Interviewer: The target is an OST-HTH/LOTUS domain protein from the Rhizobium/Agrobacterium group: MPQKSKIDKALISMLSKAVTATADEDGWVNLGAVGSHVAKQSPEFDSRNYGFARLSDLVEATGKFDIDRSGRTQKGVLIHLKTVPTTTKK

The starting nanobody, numbered sequentially, is: EVKLVESGGGLVQPGGSLRLSCAASGSLSIFEYIGWYRQTPGKQRDLVADISRSGNTEYGDSVKGRFTISRDNTKNTVYLQMNSLKPEDTAVYYCYGRDWSDTEYWGQGTQVTVSS

Designer: All structures and binding outcomes here are computer predictions, not measurements.

Interviewer: The binder's W100, in CDR3, rests against the target's G32, G35, A39, F45 and L55. Is W100->Y predicted to be an improvement or a regression?

Designer: An improvement, so it becomes the current lead. Y100 keeps target G35 and L55, while binder D102 gains a salt bridge to target R69. Glycines leave a flat surface suited to a ring, and the smaller ring may let the loop settle better.

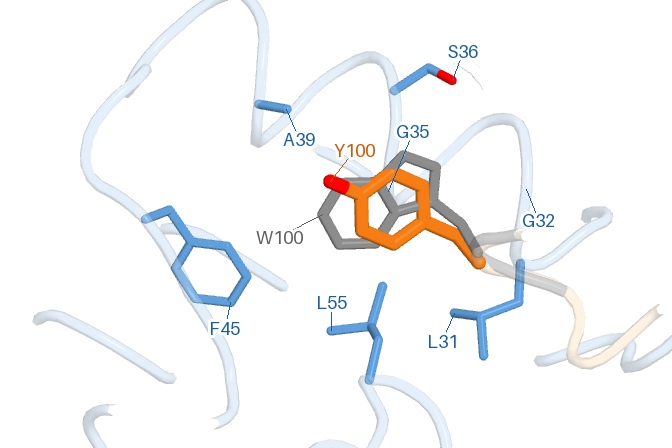
W100->Y near target G32, G35, A39, F45 and L55, with the old side chain gray, the new one orange and target residues blue. These views use one predicted model apiece and draw its polar contacts as dashes; some don't hold up in repeat predictions, and the text doesn't count them.

Interviewer: Binder R98, in CDR3, lies against target R54 despite their shared positive charge. True or false: R98->Y weakens predicted binding.

Designer: True, and greatly. The mutant has no reliable modelled placement, so contacts cannot explain the loss. Removing an apparent repulsion does not necessarily help.

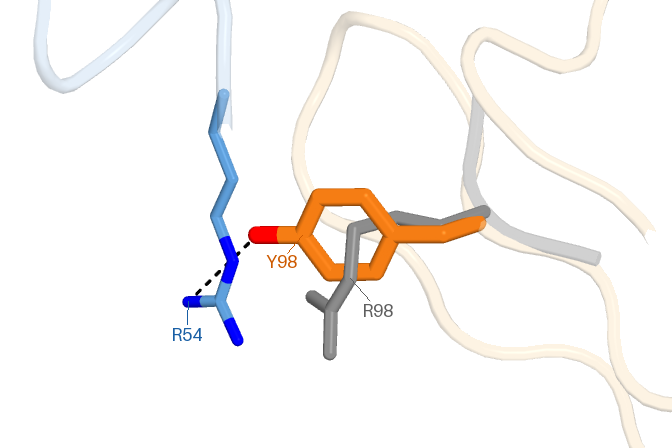
R98->Y beside target R54.

Interviewer: Binder S29, in CDR1, has no stable target contact, and S54, in CDR2, hydrogen-bonds to target D46. Is S29->L/S54->A predicted to be better than the current lead, worse or the same?

Designer: Better, and both replacements carry forward. L29 still makes no lasting contact, while A54 nestles against target E44. The serine's hydrogen bond seems dispensable, though neither replacement can be credited alone.

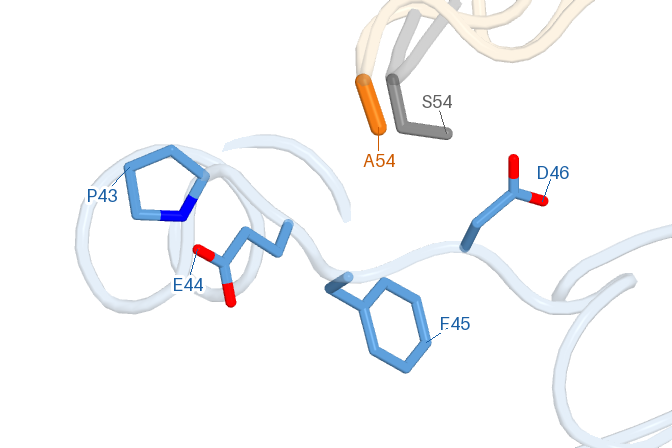
S54->A near target P43, E44, F45 and D46.

Interviewer: Binder Y33, in CDR1, leans on target R48. Does Y33->A come out as an improvement or a regression?

Designer: A predicted improvement, which joins the current lead. A33 only grazes R48, but binder A54 now touches target D46, and binder R98 hydrogen-bonds to the backbone of target A53. Removing the ring may give its neighbors room to fit.

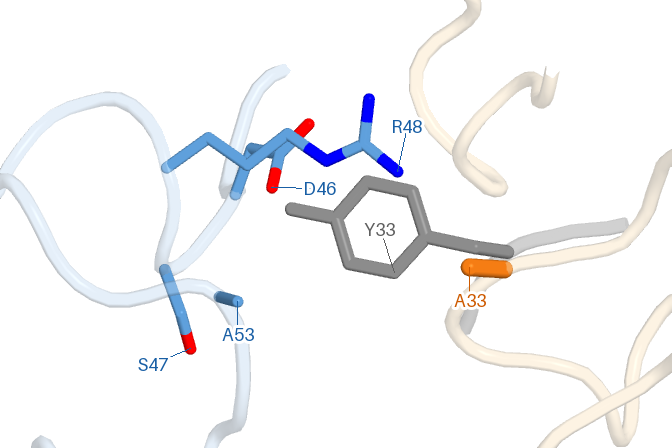
Y33->A near target D46, S47, R48 and A53.

Interviewer: Binder S52, in CDR2, hydrogen-bonds to target D46. Binder S101, in CDR3, touches target G76 and hydrogen-bonds to N30 and the backbones of G32 and V77. True or false: S52->Q/S101->M is expected to bind more weakly.

Designer: True, far more weakly, and no dependable binding arrangement emerges. Longer side chains may crowd these spots, but either replacement could be responsible.

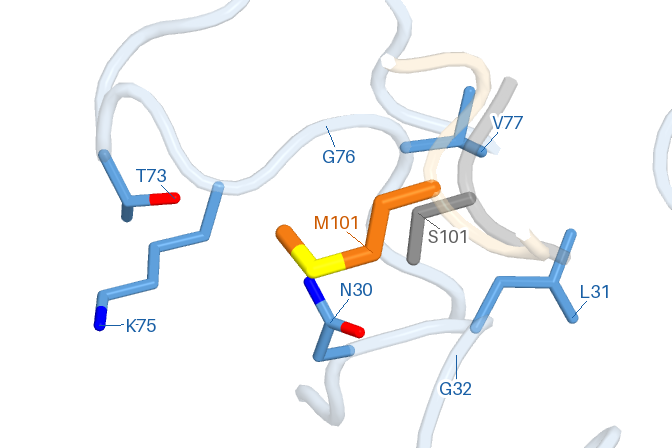
S101->M, laid onto the earlier design's pose, near target N30, L31, G32, G76 and V77.

Interviewer: Binder D102, in CDR3, forms a salt bridge with target R69, hydrogen-bonds to S56 and touches V77. Is D102->L better, worse or the same?

Designer: Much worse, by prediction. L102 sits against target R54 and V77 but gives up the salt bridge and hydrogen bond, and binder E32 loses its bond to target S47. This arginine-flanked site apparently wants a negative charge more than a hydrophobic filling.

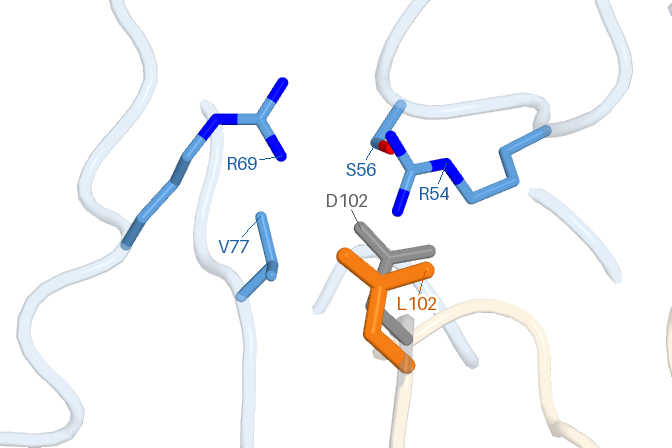
D102->L among target R54, S56, R69 and V77.

Interviewer: Binder D50, in CDR2, forms a salt bridge with target R48, and Y100 covers target G32, G35 and L55. Is D50->E/Y100->N an improvement or a regression?

Designer: A large predicted regression. E50 keeps the salt bridge, N100 loses target G32, and binder A54 leaves target E44. A small polar amide probably replaces the ring poorly, though the longer acid may share the blame.

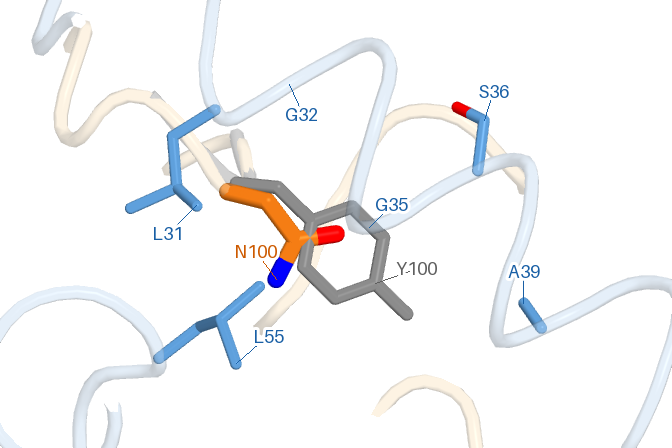
Y100->N near target G32, G35 and L55.

Interviewer: Binder N56, in CDR2, hydrogen-bonds to target D46 and, through its backbone, to R48. True or false: N56->Q weakens binding.

Designer: False; predicted binding barely shifts, and N56 stays. Q56 keeps those bonds, adds one to target N49 and lies against D46 and R48. Either amide seems to serve, and the extra contacts bring no clear gain.

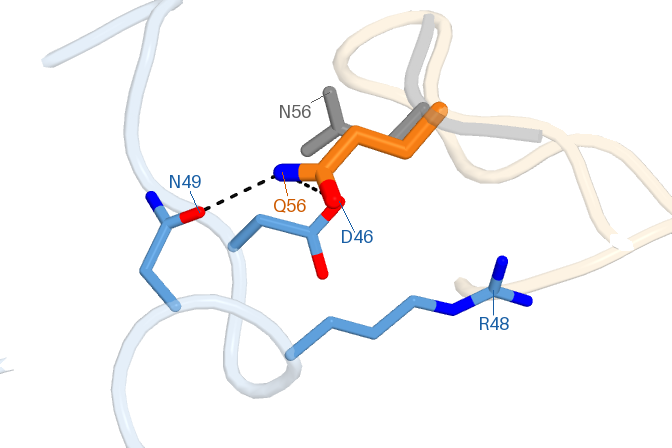
N56->Q beside target D46, R48 and N49.

Interviewer: Binder R98 touches target R54 and bonds to the A53 backbone, while binder D102 engages target S56, R69 and V77. Is R98->T/D102->R better, worse or the same?

Designer: It is predicted to be far worse. T98 hydrogen-bonds to target R54. R102 finds a salt bridge with target D57, but puts a positive charge beside R54 and R69, and binder E32, A54 and Y100 all shed contacts. Repulsion is a plausible cause, although T98 may contribute.

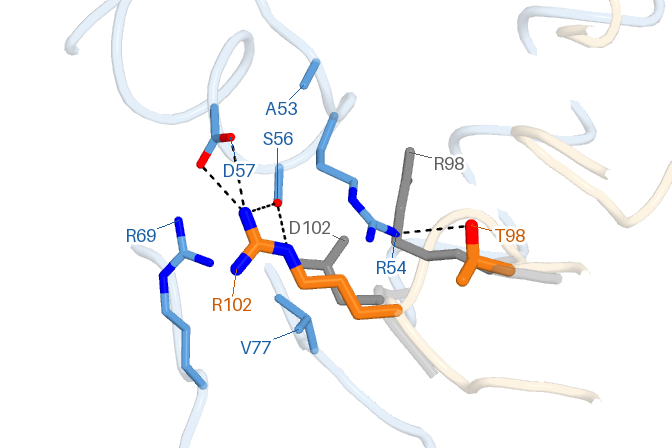
R98->T/D102->R near target A53, R54, S56, D57 and R69.

Interviewer: Binder S52 bonds to target D46, and E104, in CDR3, only brushes target R54. Is S52->T/E104->R an improvement or a regression?

Designer: Neither; it is modelled on par, so the current lead stands. T52 keeps the hydrogen bond and adds contact with target D46 and R48. R104 brings a like charge near target R54, while binder D102 gains a salt bridge there. Both replacements may be mild, or their effects may cancel.

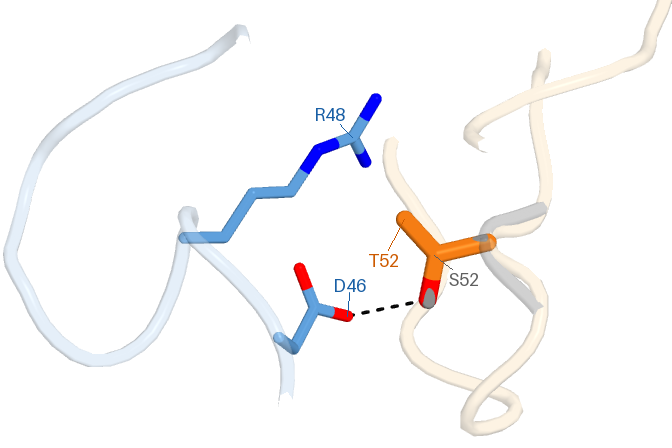
S52->T beside target D46 and R48.

Interviewer: Binder A54 touches target E44 and D46, and Y100 lies over target G32, G35 and L55. True or false: A54->S/Y100->K lowers predicted binding.

Designer: True, sharply, and the model cannot place this mutant with confidence. Earlier designs dock with serine at 54, so I suspect the lysine, but this pair does not separate them.

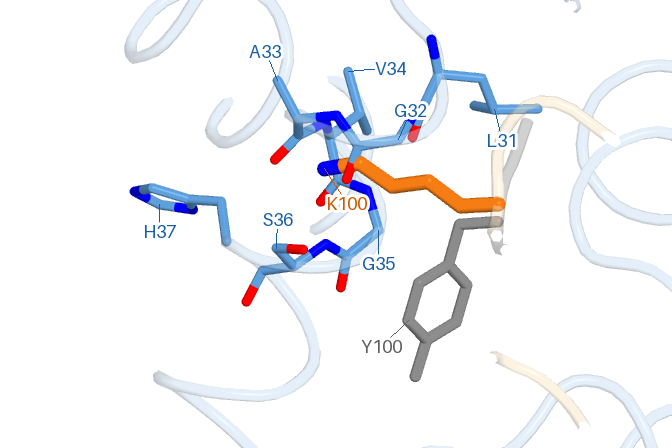
Y100->K, laid onto the earlier design's pose, along target L31 to H37.

Interviewer: Binder E58, in CDR2, now just skims target R48, and T103, in CDR3, hardly reaches target K75 and G76. Is E58->D/T103->E better, worse or the same?

Designer: Better in the predictions, and both enter the current lead. D58 remains marginal. E103 lies against target K75 and G76 and hydrogen-bonds to the G76 backbone, while binder D102 adds a salt bridge to target R54. The contacts point toward E103, whose charge should suit the nearby lysine, but its effect is not isolated.

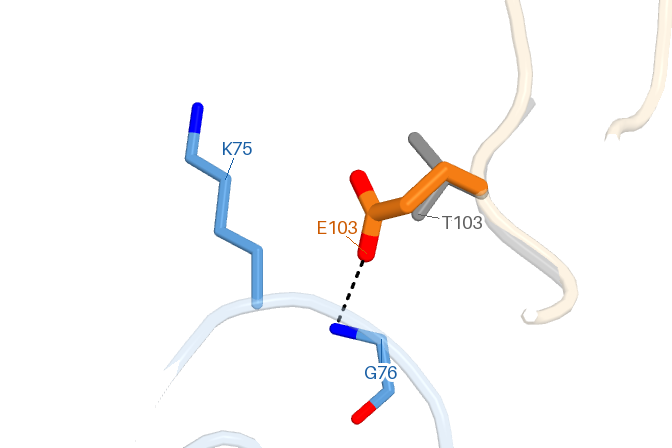
T103->E beside target K75 and G76.

Interviewer: Binder R98 meets target A53 and R54, and E103 holds target K75 and G76. Is R98->W/E103->G an improvement or a regression?

Designer: A predicted regression. W98 still touches target R54 but lacks the bond to the A53 backbone, and G103 has no stable contact. New hydrogen bonds from binder Y96 and S101 evidently do not compensate. Either loss could matter.

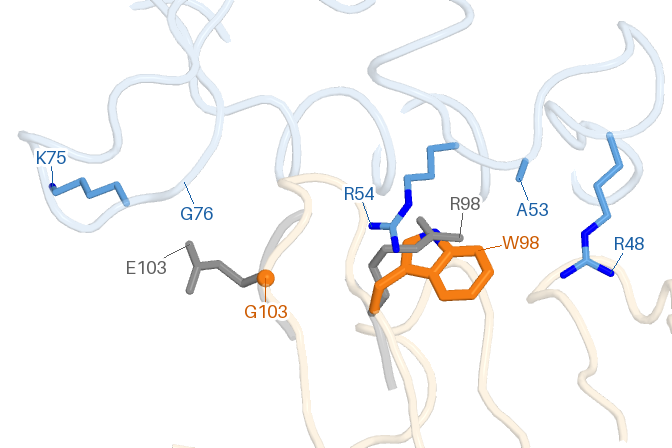
R98->W/E103->G near target A53, R54, K75 and G76.

Interviewer: Binder Y100 still covers target G32, G35 and L55. True or false: Y100->K on its own weakens binding.

Designer: True; the predicted drop is large, with no trustworthy docked structure. Lysine alone is therefore enough to do the damage. A flexible, charged chain is probably a poor substitute for a ring on this uncharged patch.

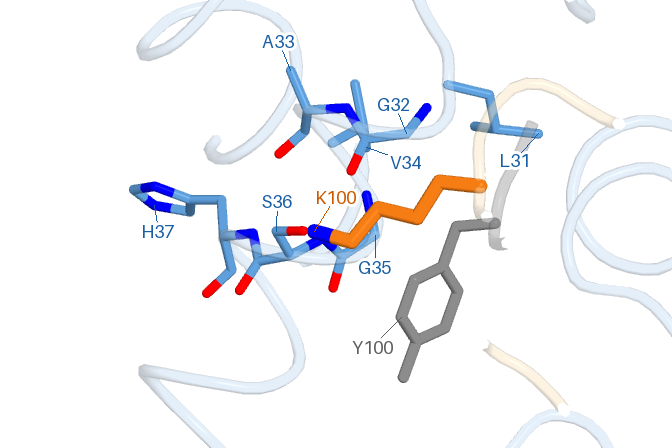
Y100->K, laid onto the earlier design's pose, near target L31, G32, G35 and S36.

Interviewer: Binder D102 bridges target R54 and R69 and contacts S56 and V77, while binder E104 scarcely meets R54. Is D102->S/E104->D better, worse or the same?

Designer: Predicted binding is far worse. S102 keeps the hydrogen bond to target S56 but loses the salt bridges, and binder S101 loses its backbone pairing with target V77. D104 stays peripheral. The missing charge at 102 is the likelier cause, consistent with the leucine mutant.

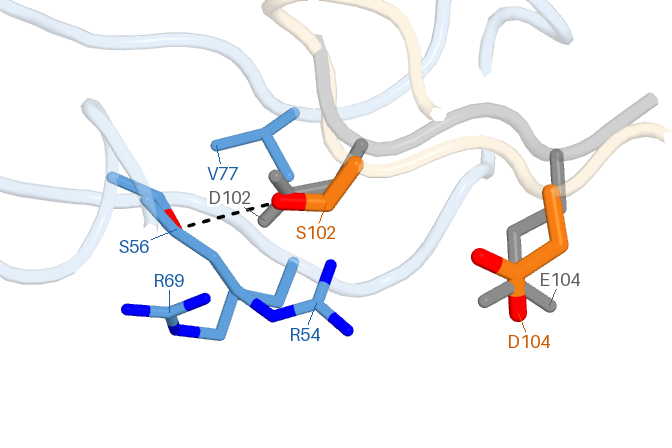
D102->S/E104->D near target R54, S56, R69 and V77.

Interviewer: Binder D50 has its salt bridge to target R48. Is D50->E alone an improvement or a regression?

Designer: A regression in the model, so D50 stays. E50 makes no consistent target contact here, although it keeps the bridge in the mutant with N100. The longer side chain seems able to reach R48, but less dependably.

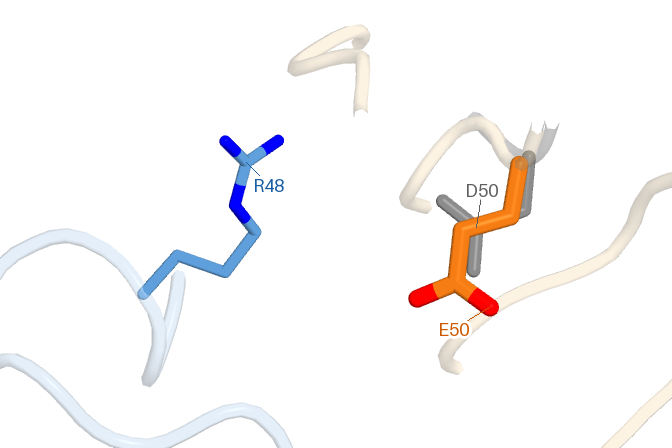
D50->E beside target R48.

Interviewer: Which design comes out best overall?

Designer: The one carrying S29->L/Y33->A/S54->A/E58->D/W100->Y/T103->E. It is predicted to bind far better than the start, with a confidently modelled interface.

Its sequence is: EVKLVESGGGLVQPGGSLRLSCAASGSLLIFEAIGWYRQTPGKQRDLVADISRAGNTDYGDSVKGRFTISRDNTKNTVYLQMNSLKPEDTAVYYCYGRDYSDEEYWGQGTQVTVSS

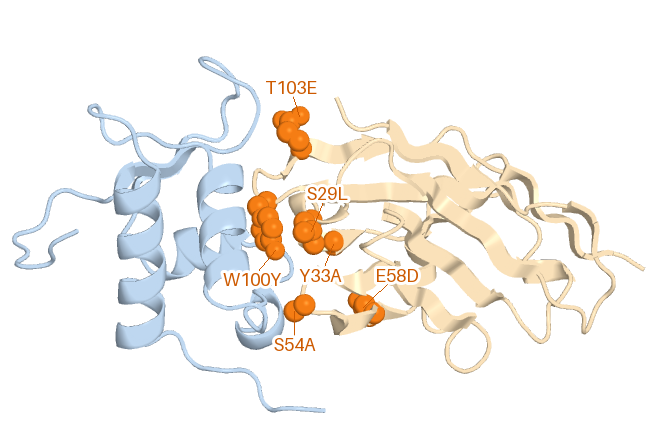
The whole final complex, with the target pale blue, the binder pale orange and side chains that differ from the start as orange spheres.

Interviewer: What does this target want from a binder?

Designer: In CDR3, the predictions favor an aromatic ring at 100, tyrosine over tryptophan, against target G32, G35 and L55. They favor aspartate at 102, between target R54 and R69. The best design also keeps a small S101 pairing with the target's V77 backbone, has E103 along target K75 and G76, and retains R98 despite the like charge of target R54.

In CDR2, they favor aspartate at 50 for target R48, with a small hydroxyl at 52 and an amide at 56 for target D46. Alanine suits binder position 33 and appears acceptable at 54. Binder E32, never varied, bonds to target S47 and the L55 backbone.

The predictions argue against lysine at 100, losing the negative charge at 102, tyrosine at 98 and lengthening D50. Asparagine at 100 and longer side chains at 52 and 101 are suspect too, though they appear only in combined mutants.